The target is Coenzyme PQQ synthesis D from Desulfocurvibacter africanus.

Target sequence: MRLSKRNTVTHPQLSRKEALAYKPVISREVMTERTEAGLVRILYPIAIKPWLAGLAKRLSLKDQKSMLRTLELDAMGSTVWDWLDGHNTVHGLATKLAEHYGLHEREAEVSMSAFLRELGRRGIIGLAR

Starting minibinder: DNLTDPALGIRPLEDNGDGSQTYLLNLASGEIWTLKIERIADGKFRLTFVNINDKGERSTPKFVIKAKSLKEARERFKKGYREVQDDYKRRQQQ

This is the structural model for those sequences.
């Protein structure tokens, strides 16, 4: 799995077409649950606060390296979440979103890219070819 | 109760109707957290922490400790918490 997260060379970023060809994959470290309304709630790891790590040590608990944070998706995000199976390209996901909600193709593409970028920033997904 | 301590920034926030207790923790760093203490089994207590200052998504770490009673659980937490806050203060003055 490759993330184009830090391109430190001065080369141009991938073209829009190239970025759309990647396939989002949900991280193995992520857990999910559903609300009563059917919305997806994501549990994902973040770095543990130092004071809590220190407290855990003083309480003779196992070495704690991470905390779990919860992110609740809205209805649209929850629908998209069900499509993240590692086989759909970003482009394909945008097309599905446009069809599902009756959106203009470009609007769906922008919305999908923004949503996936945010999930990637949190480490919830990665991009595969 | 034996956990409340204004000098450590620990004060009661609410007495939950289910037997658990919630406290406000005002850390030496200035962060504000809550602590919920609840018995989950004989001799076992769960400590749940929420960062109130966090304006975004919440982190709710949970620790499970052994203690003979709620009083002992509070004593164990308070001792560890004090040591962590004292360590923070020492580092700030060096």

All the structures and binding effects described here are computed, and none has been measured.

The first step, N51D, leaves the binder no more or less sticky toward the target in the prediction. Binder Asn51, on strand 4, only grazes target Lys49, and the aspartate makes no lasting contact. An acid near a lysine might seem attractive, but no salt bridge forms, and the starting sequence remains the working design.

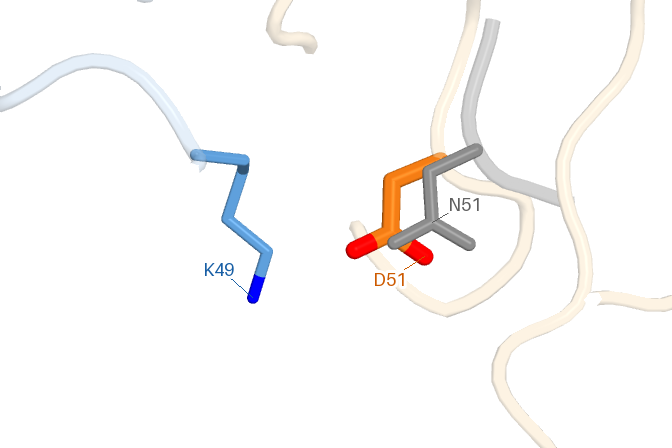
N51D beside target Lys49, with the old side chain gray, the new one orange and target residues blue. Only one of the repeated predictions is pictured each time, with dashes for its possible hydrogen bonds; a bond that most other predictions lack is treated as absent in the text.

Next come L47K and F63W, and predicted binding worsens sharply. Binder Phe63, on strand 5, normally nestles among target Leu52, Leu55, Ala56, Leu61 and Gln64, while binder Leu47 brushes target Leu59. The variant cannot be placed reliably on the target. A larger ring may crowd this mostly greasy patch, or a lysine may be unwelcome at its edge.

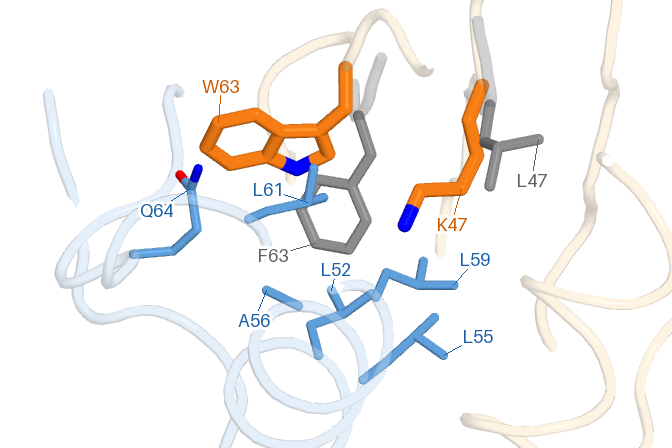
F63W and L47K laid onto the earlier pose, with target Leu52, Leu55, Ala56, Leu59, Leu61 and Gln64.

Under F49L, interaction with the target is expected to be essentially unaffected. The binder's strand 4 phenylalanine rests against target Trp51, Leu52 and Leu55, which the shorter leucine only just reaches. Neighbouring side chains presumably do enough to hold this helical surface. The working design keeps Phe49.

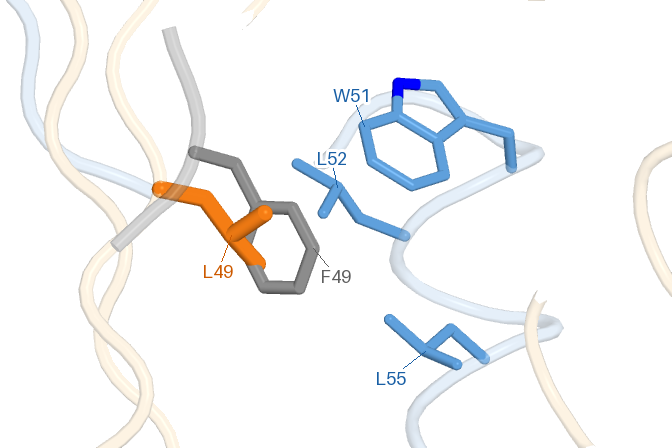
F49L with target Trp51, Leu52 and Leu55.

The short version for E57W with G80W: likely much worse binding. Binder Glu57, on strand 5, hydrogen-bonds to target Tyr44, lies against Arg69 and Leu71, and forms a salt bridge with Arg122. Binder Gly80, in helix 1, just meets target Leu55 and Arg58. With both tryptophans, no trustworthy complex emerges, and either the lost charge or the added bulk could be responsible.

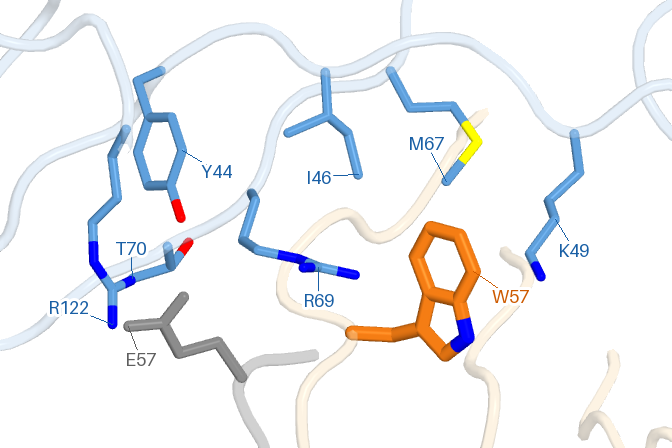
E57W laid onto the earlier pose, with target residues including Tyr44, Arg69 and Arg122.

Set against the working design, V64L with G80F underperforms in the prediction. Binder Phe80 gains contacts with target Trp51, Gly54, Leu55, Arg58 and Leu59, and binder Leu64 makes backbone hydrogen bonds to target Ser60 and Leu61. But binder Phe63 and Ile65 both lose target Leu61, and binder Arg76 loses its bond to the backbone of target Leu59. The new contacts seem to come at the expense of a better existing fit.

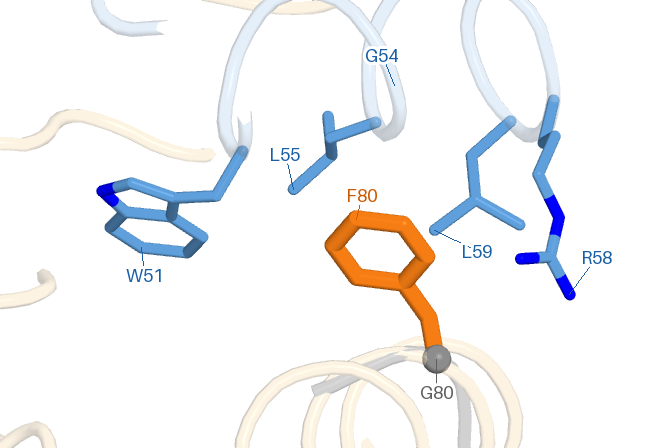
G80F with target Trp51, Gly54, Leu55, Arg58 and Leu59, the old binder laid onto the new pose.

Together, E57R and R76Y make the modelled binder less sticky. Binder Arg57 keeps none of the glutamate's contacts, as one might expect of a positive charge facing target Arg69 and Arg122. In binder helix 1, Tyr76 merely skims target Leu59, where the arginine bonded to the backbone. The pose shifts, and binder Phe63 loses target Gln64. Two polar attachments go at once, so their costs cannot be separated.

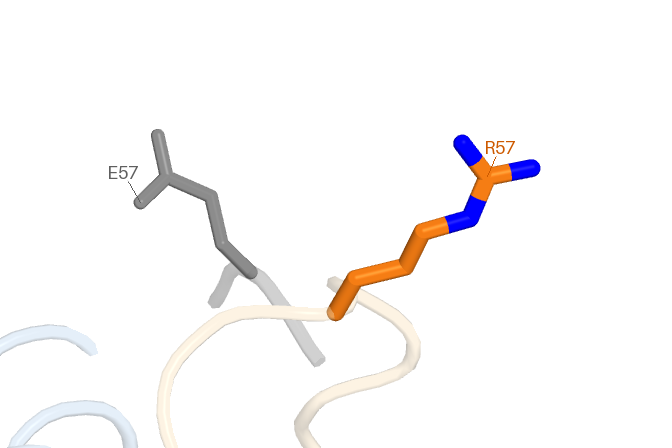
E57R, with the old binder laid onto the new pose and no target residue close enough to draw.

With Y81H and D87R, both in binder helix 1, predicted binding holds. The histidine only brushes target Trp51 and Leu55, whereas the tyrosine sat firmly against Trp51. The arginine gives up the salt bridge between binder Asp87 and target Arg58, and binder Ile65 slips off target Leu61. These contacts appear dispensable, perhaps because binder Glu83 offers target Arg58 a second acid. Neither edit is kept.

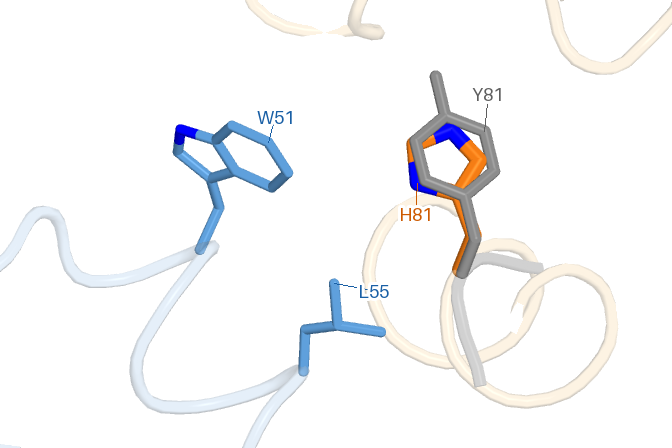
Y81H with target Trp51 and Leu55.

Under F77T and G80L, the interaction is predicted to be strongly disfavoured. Binder Phe77 had covered target Leu55, with Gly80 a helical turn away, but the variant finds no convincing docked position. Threonine removes hydrophobic surface, and leucine adds bulk close to the target helix. Every enlargement of binder Gly80 so far has fared badly, which suggests limited room, although each came with another edit.

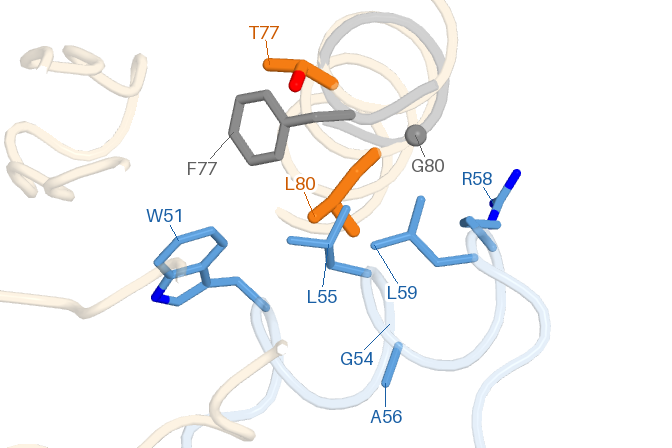
G80L and F77T laid onto the earlier pose, with target residues including Trp51, Leu55, Arg58 and Leu59.

For E31A with E57R, the likely result is worse binding. Alanine on binder strand 3 removes the salt bridge from Glu31 to target Lys49, and binder Arg57 again finds no stable partner. Two different pairs containing E57R have now fallen short, pointing toward the charge reversal without isolating it.

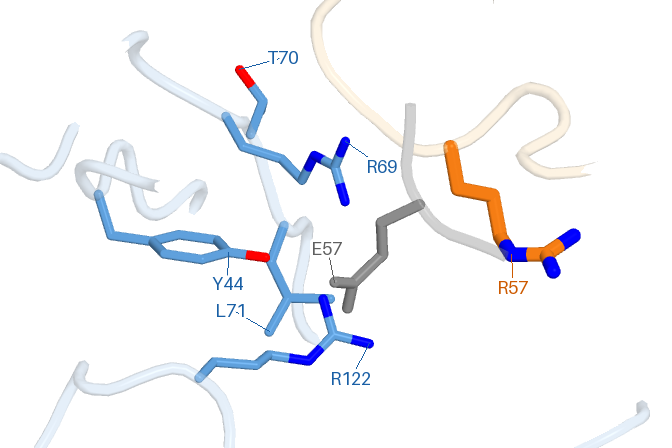
E57R with target Tyr44, Arg69, Thr70, Leu71 and Arg122.

The pair L27V and F77I is computed to fall behind the working design. On binder strand 2, Val27 still meets target Trp51 as the leucine did, but binder Ile77 makes only glancing contact with target Leu55 and Leu59. Binder Phe63 also loses target Leu55, and binder Pro61 loses target Met67. Like the threonine before it, isoleucine may be too short to do the job of binder Phe77, though L27V could contribute.

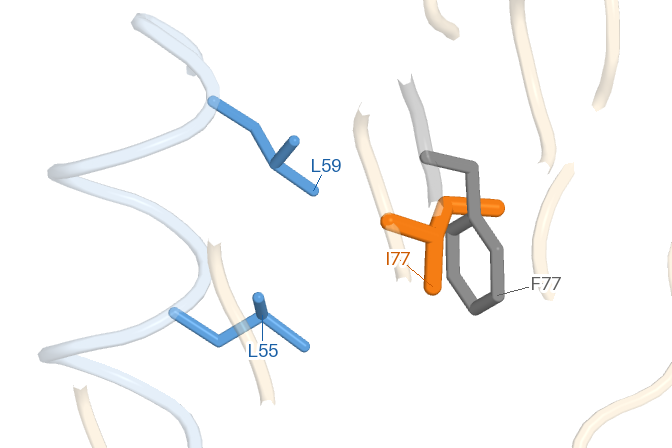
F77I with target Leu55 and Leu59.

F49N leaves predicted stickiness about where it was, and is not kept. Of the phenylalanine's three partners on the target, asparagine retains only Leu52, while binder Arg76 settles against target Leu59. Both a smaller hydrophobic residue and a polar one are thus tolerated at binder position 49, so its ring looks less important than its contacts suggest.

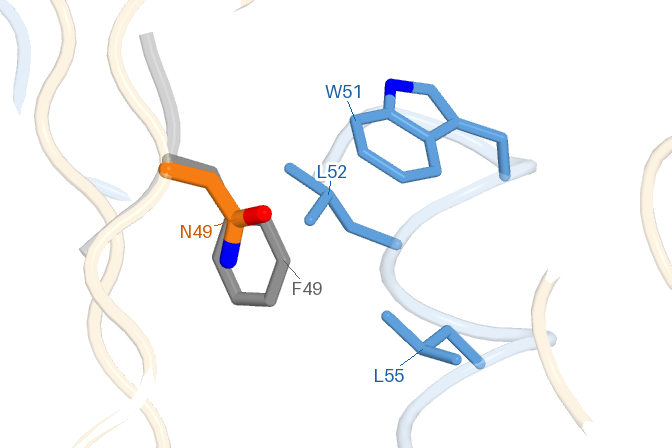
F49N with target Trp51, Leu52 and Leu55.

The next step combines E57K and D87K, and modelled binding worsens. Binder Lys57 still lies along target Arg69, but brings a like charge to it and loses the links to target Tyr44 and Arg122. Binder Lys87 similarly confronts target Arg58. A new contact between binder Phe63 and target Ile48 does not compensate. Since a positive charge at binder position 87 was tolerated earlier, position 57 is the stronger suspect.

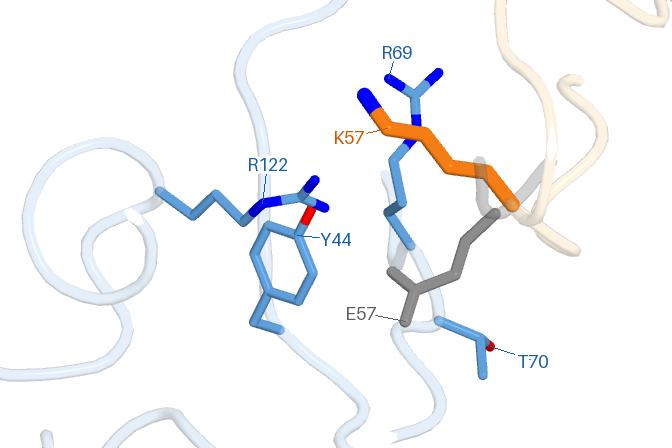
E57K with target Tyr44, Arg69, Thr70 and Arg122, the old binder laid onto the new pose.

Under V50T and T60V, the interaction is predicted to be favoured. Binder position 50, on strand 4, has no persistent target contact with either residue, and position 60, on strand 5, only grazes target Leu68 before and after. The contacts do not explain the gain. Each edit exchanges a methyl and a hydroxyl within the same branched shape, so an effect on the binder's own sheet is possible. Both enter the working design.

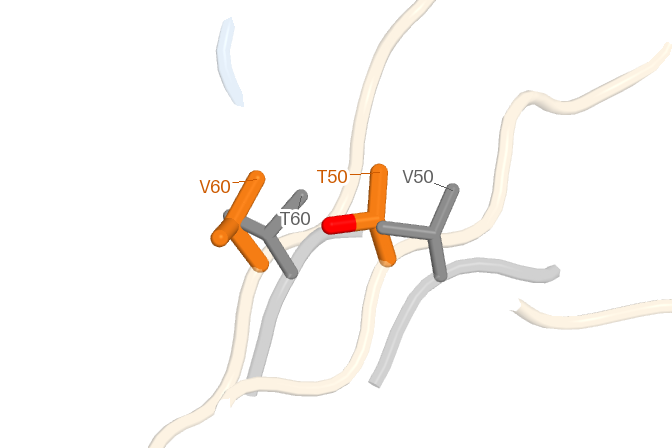
T60V and V50T, with no target residue close enough to draw.

For P61K, the short version is likely better binding. In the working design, binder Pro61 no longer has a steady hold on the target. The lysine lies against target Ile48, Leu52 and Met67 and hydrogen-bonds to Gln64 and the backbone of Ser66, which suits a long hydrocarbon stem with a polar tip. Binder Val60 also gains a backbone hydrogen bond with target Leu68, suggesting that removing proline lets strand 5 pair better with the target's strand. The edit is carried forward.

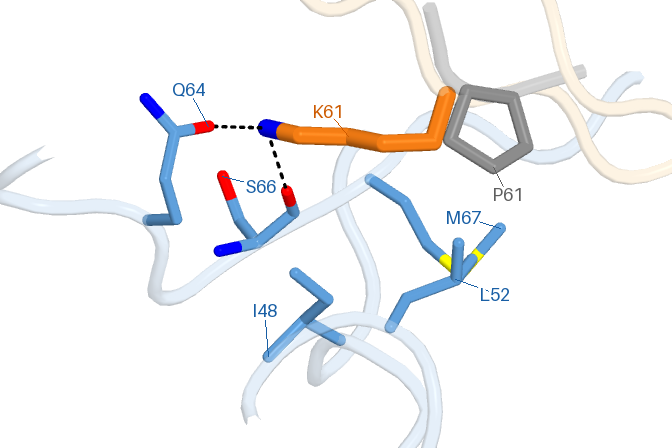
P61K with target Ile48, Leu52, Gln64, Ser66 and Met67.

Y81F roughly matches the working design in predicted binding. Phenylalanine sits against target Trp51 just as tyrosine does, so the hydroxyl apparently adds little, in keeping with the earlier tolerance of histidine. Binder Tyr81 stays.

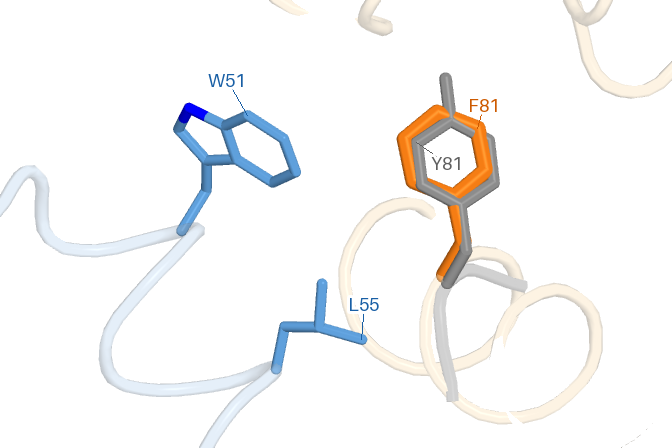
Y81F with target Trp51 and Leu55.

E31Q and W33F, both on binder strand 3, render the binder stickier in the prediction. Gln31 trades the salt bridge to target Lys49 for light contact with Lys49 and Trp51. Binder Phe33 keeps target Trp51 and Leu52 but drops the tryptophan's contacts with Lys49 and Met67. Elsewhere, binder Glu57 loses a salt bridge to target Arg69, binder Lys61 leaves target Leu52, and binder Lys55 approaches the like-charged target Arg121. These changes offer no clear reason for the gain, and neither edit can be credited alone. Both join the working design.

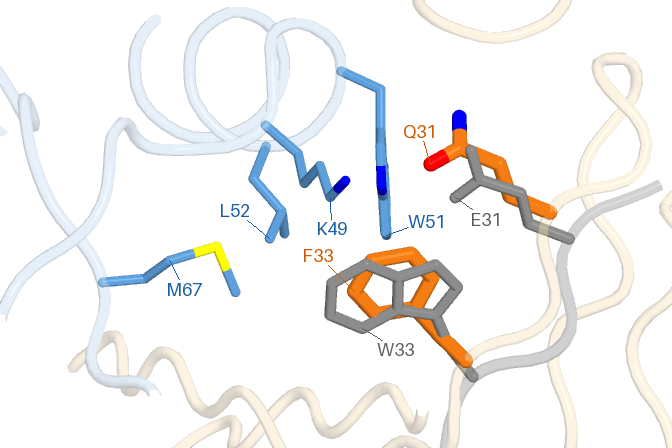
W33F and E31Q with target Lys49, Trp51, Leu52 and Met67.

When E57D is paired with E83D, computed binding worsens. Binder Asp57 preserves the contact with target Arg69 and the salt bridge to Arg122, binder Asp83 still pairs with target Arg58, and binder Lys61 regains target Leu52. No lost contact accounts for the decline. Aspartate's shorter reach might strain the pairings, or its lower helix propensity might matter at position 83.

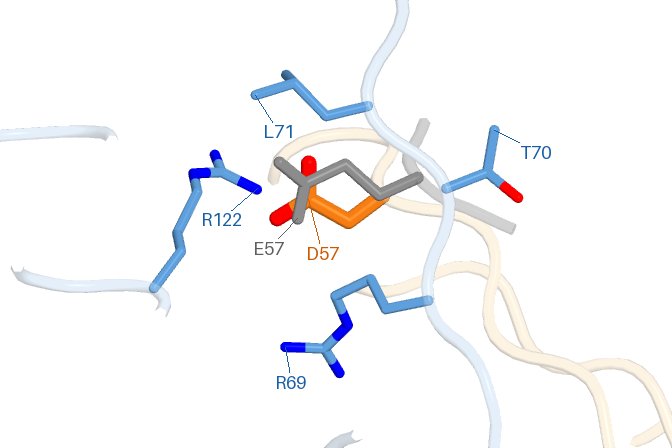
E57D with target Arg69, Thr70, Leu71 and Arg122.

Under R58Y, the interaction is expected to be heavily disfavoured. The binder's Arg58, on strand 5, pairs through its backbone with target Thr70, and tyrosine keeps that bond and adds another to the same residue. Binder Lys61 regains target Leu52, but binder Phe33 loses it, and binder Phe63 loses target Leu55 and Gln64. This single edit seems to loosen hydrophobic packing some distance away, and it is not kept.

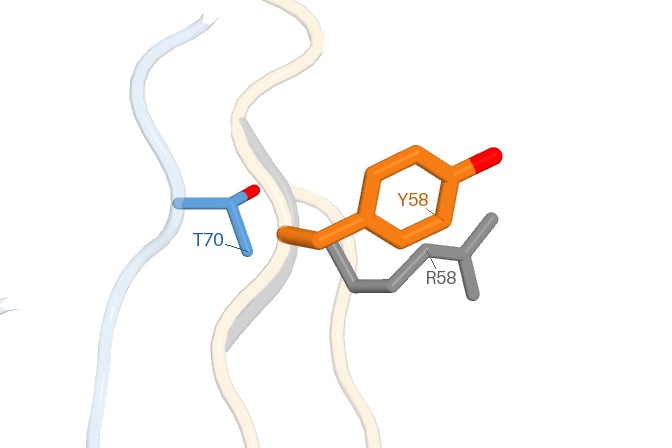
Binder R58Y with target Thr70.

The best design overall carries E31Q, W33F, V50T, T60V and P61K. It is predicted to bind far better than the start, with a confidently modelled interface.

Final sequence: DNLTDPALGIRPLEDNGDGSQTYLLNLASGQIFTLKIERIADGKFRLTFTNINDKGERSVKKFVIKAKSLKEARERFKKGYREVQDDYKRRQQQ

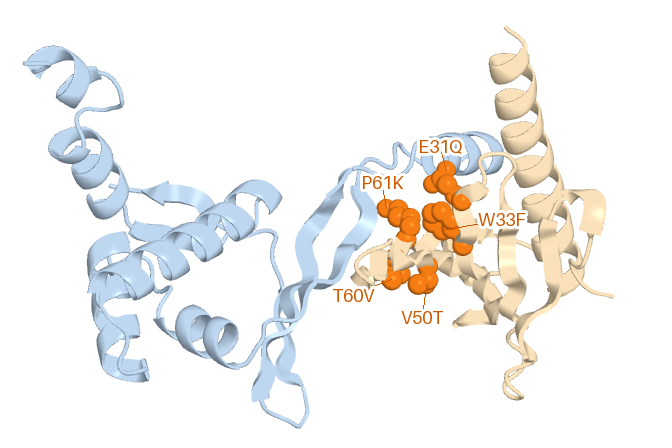
The final complex, with the target pale blue, the binder pale orange and side chains that differ from the start as orange spheres.

The predictions favour a binder that covers the target's hydrophobic helical face and pairs with the adjoining strand. Target Trp51, Leu52, Leu55, Leu59 and Leu61 are met by binder Leu27, Phe33, Phe63, Ile65, Phe77 and Val84, with Phe49 and Tyr81 proving more forgiving. Phenylalanine is the preferred choice at binder positions 63 and 77, and glycine at 80, although that evidence comes from paired edits.

Along strand 5, binder Arg58 and Val60 make backbone bonds to target Thr70 and Leu68. The clearest single gain in the models is lysine at binder position 61, reaching across target Ile48 and Met67 to Gln64 and Ser66. Glutamate is favoured at binder position 57, facing target Arg69 and Arg122, while the salt bridges from binder positions 31 and 87 look expendable. The predictions argue against positive charge at binder position 57, tyrosine at 58, bulk at 80 and smaller side chains at 77, and against adding contacts at the cost of the packing around binder Phe63.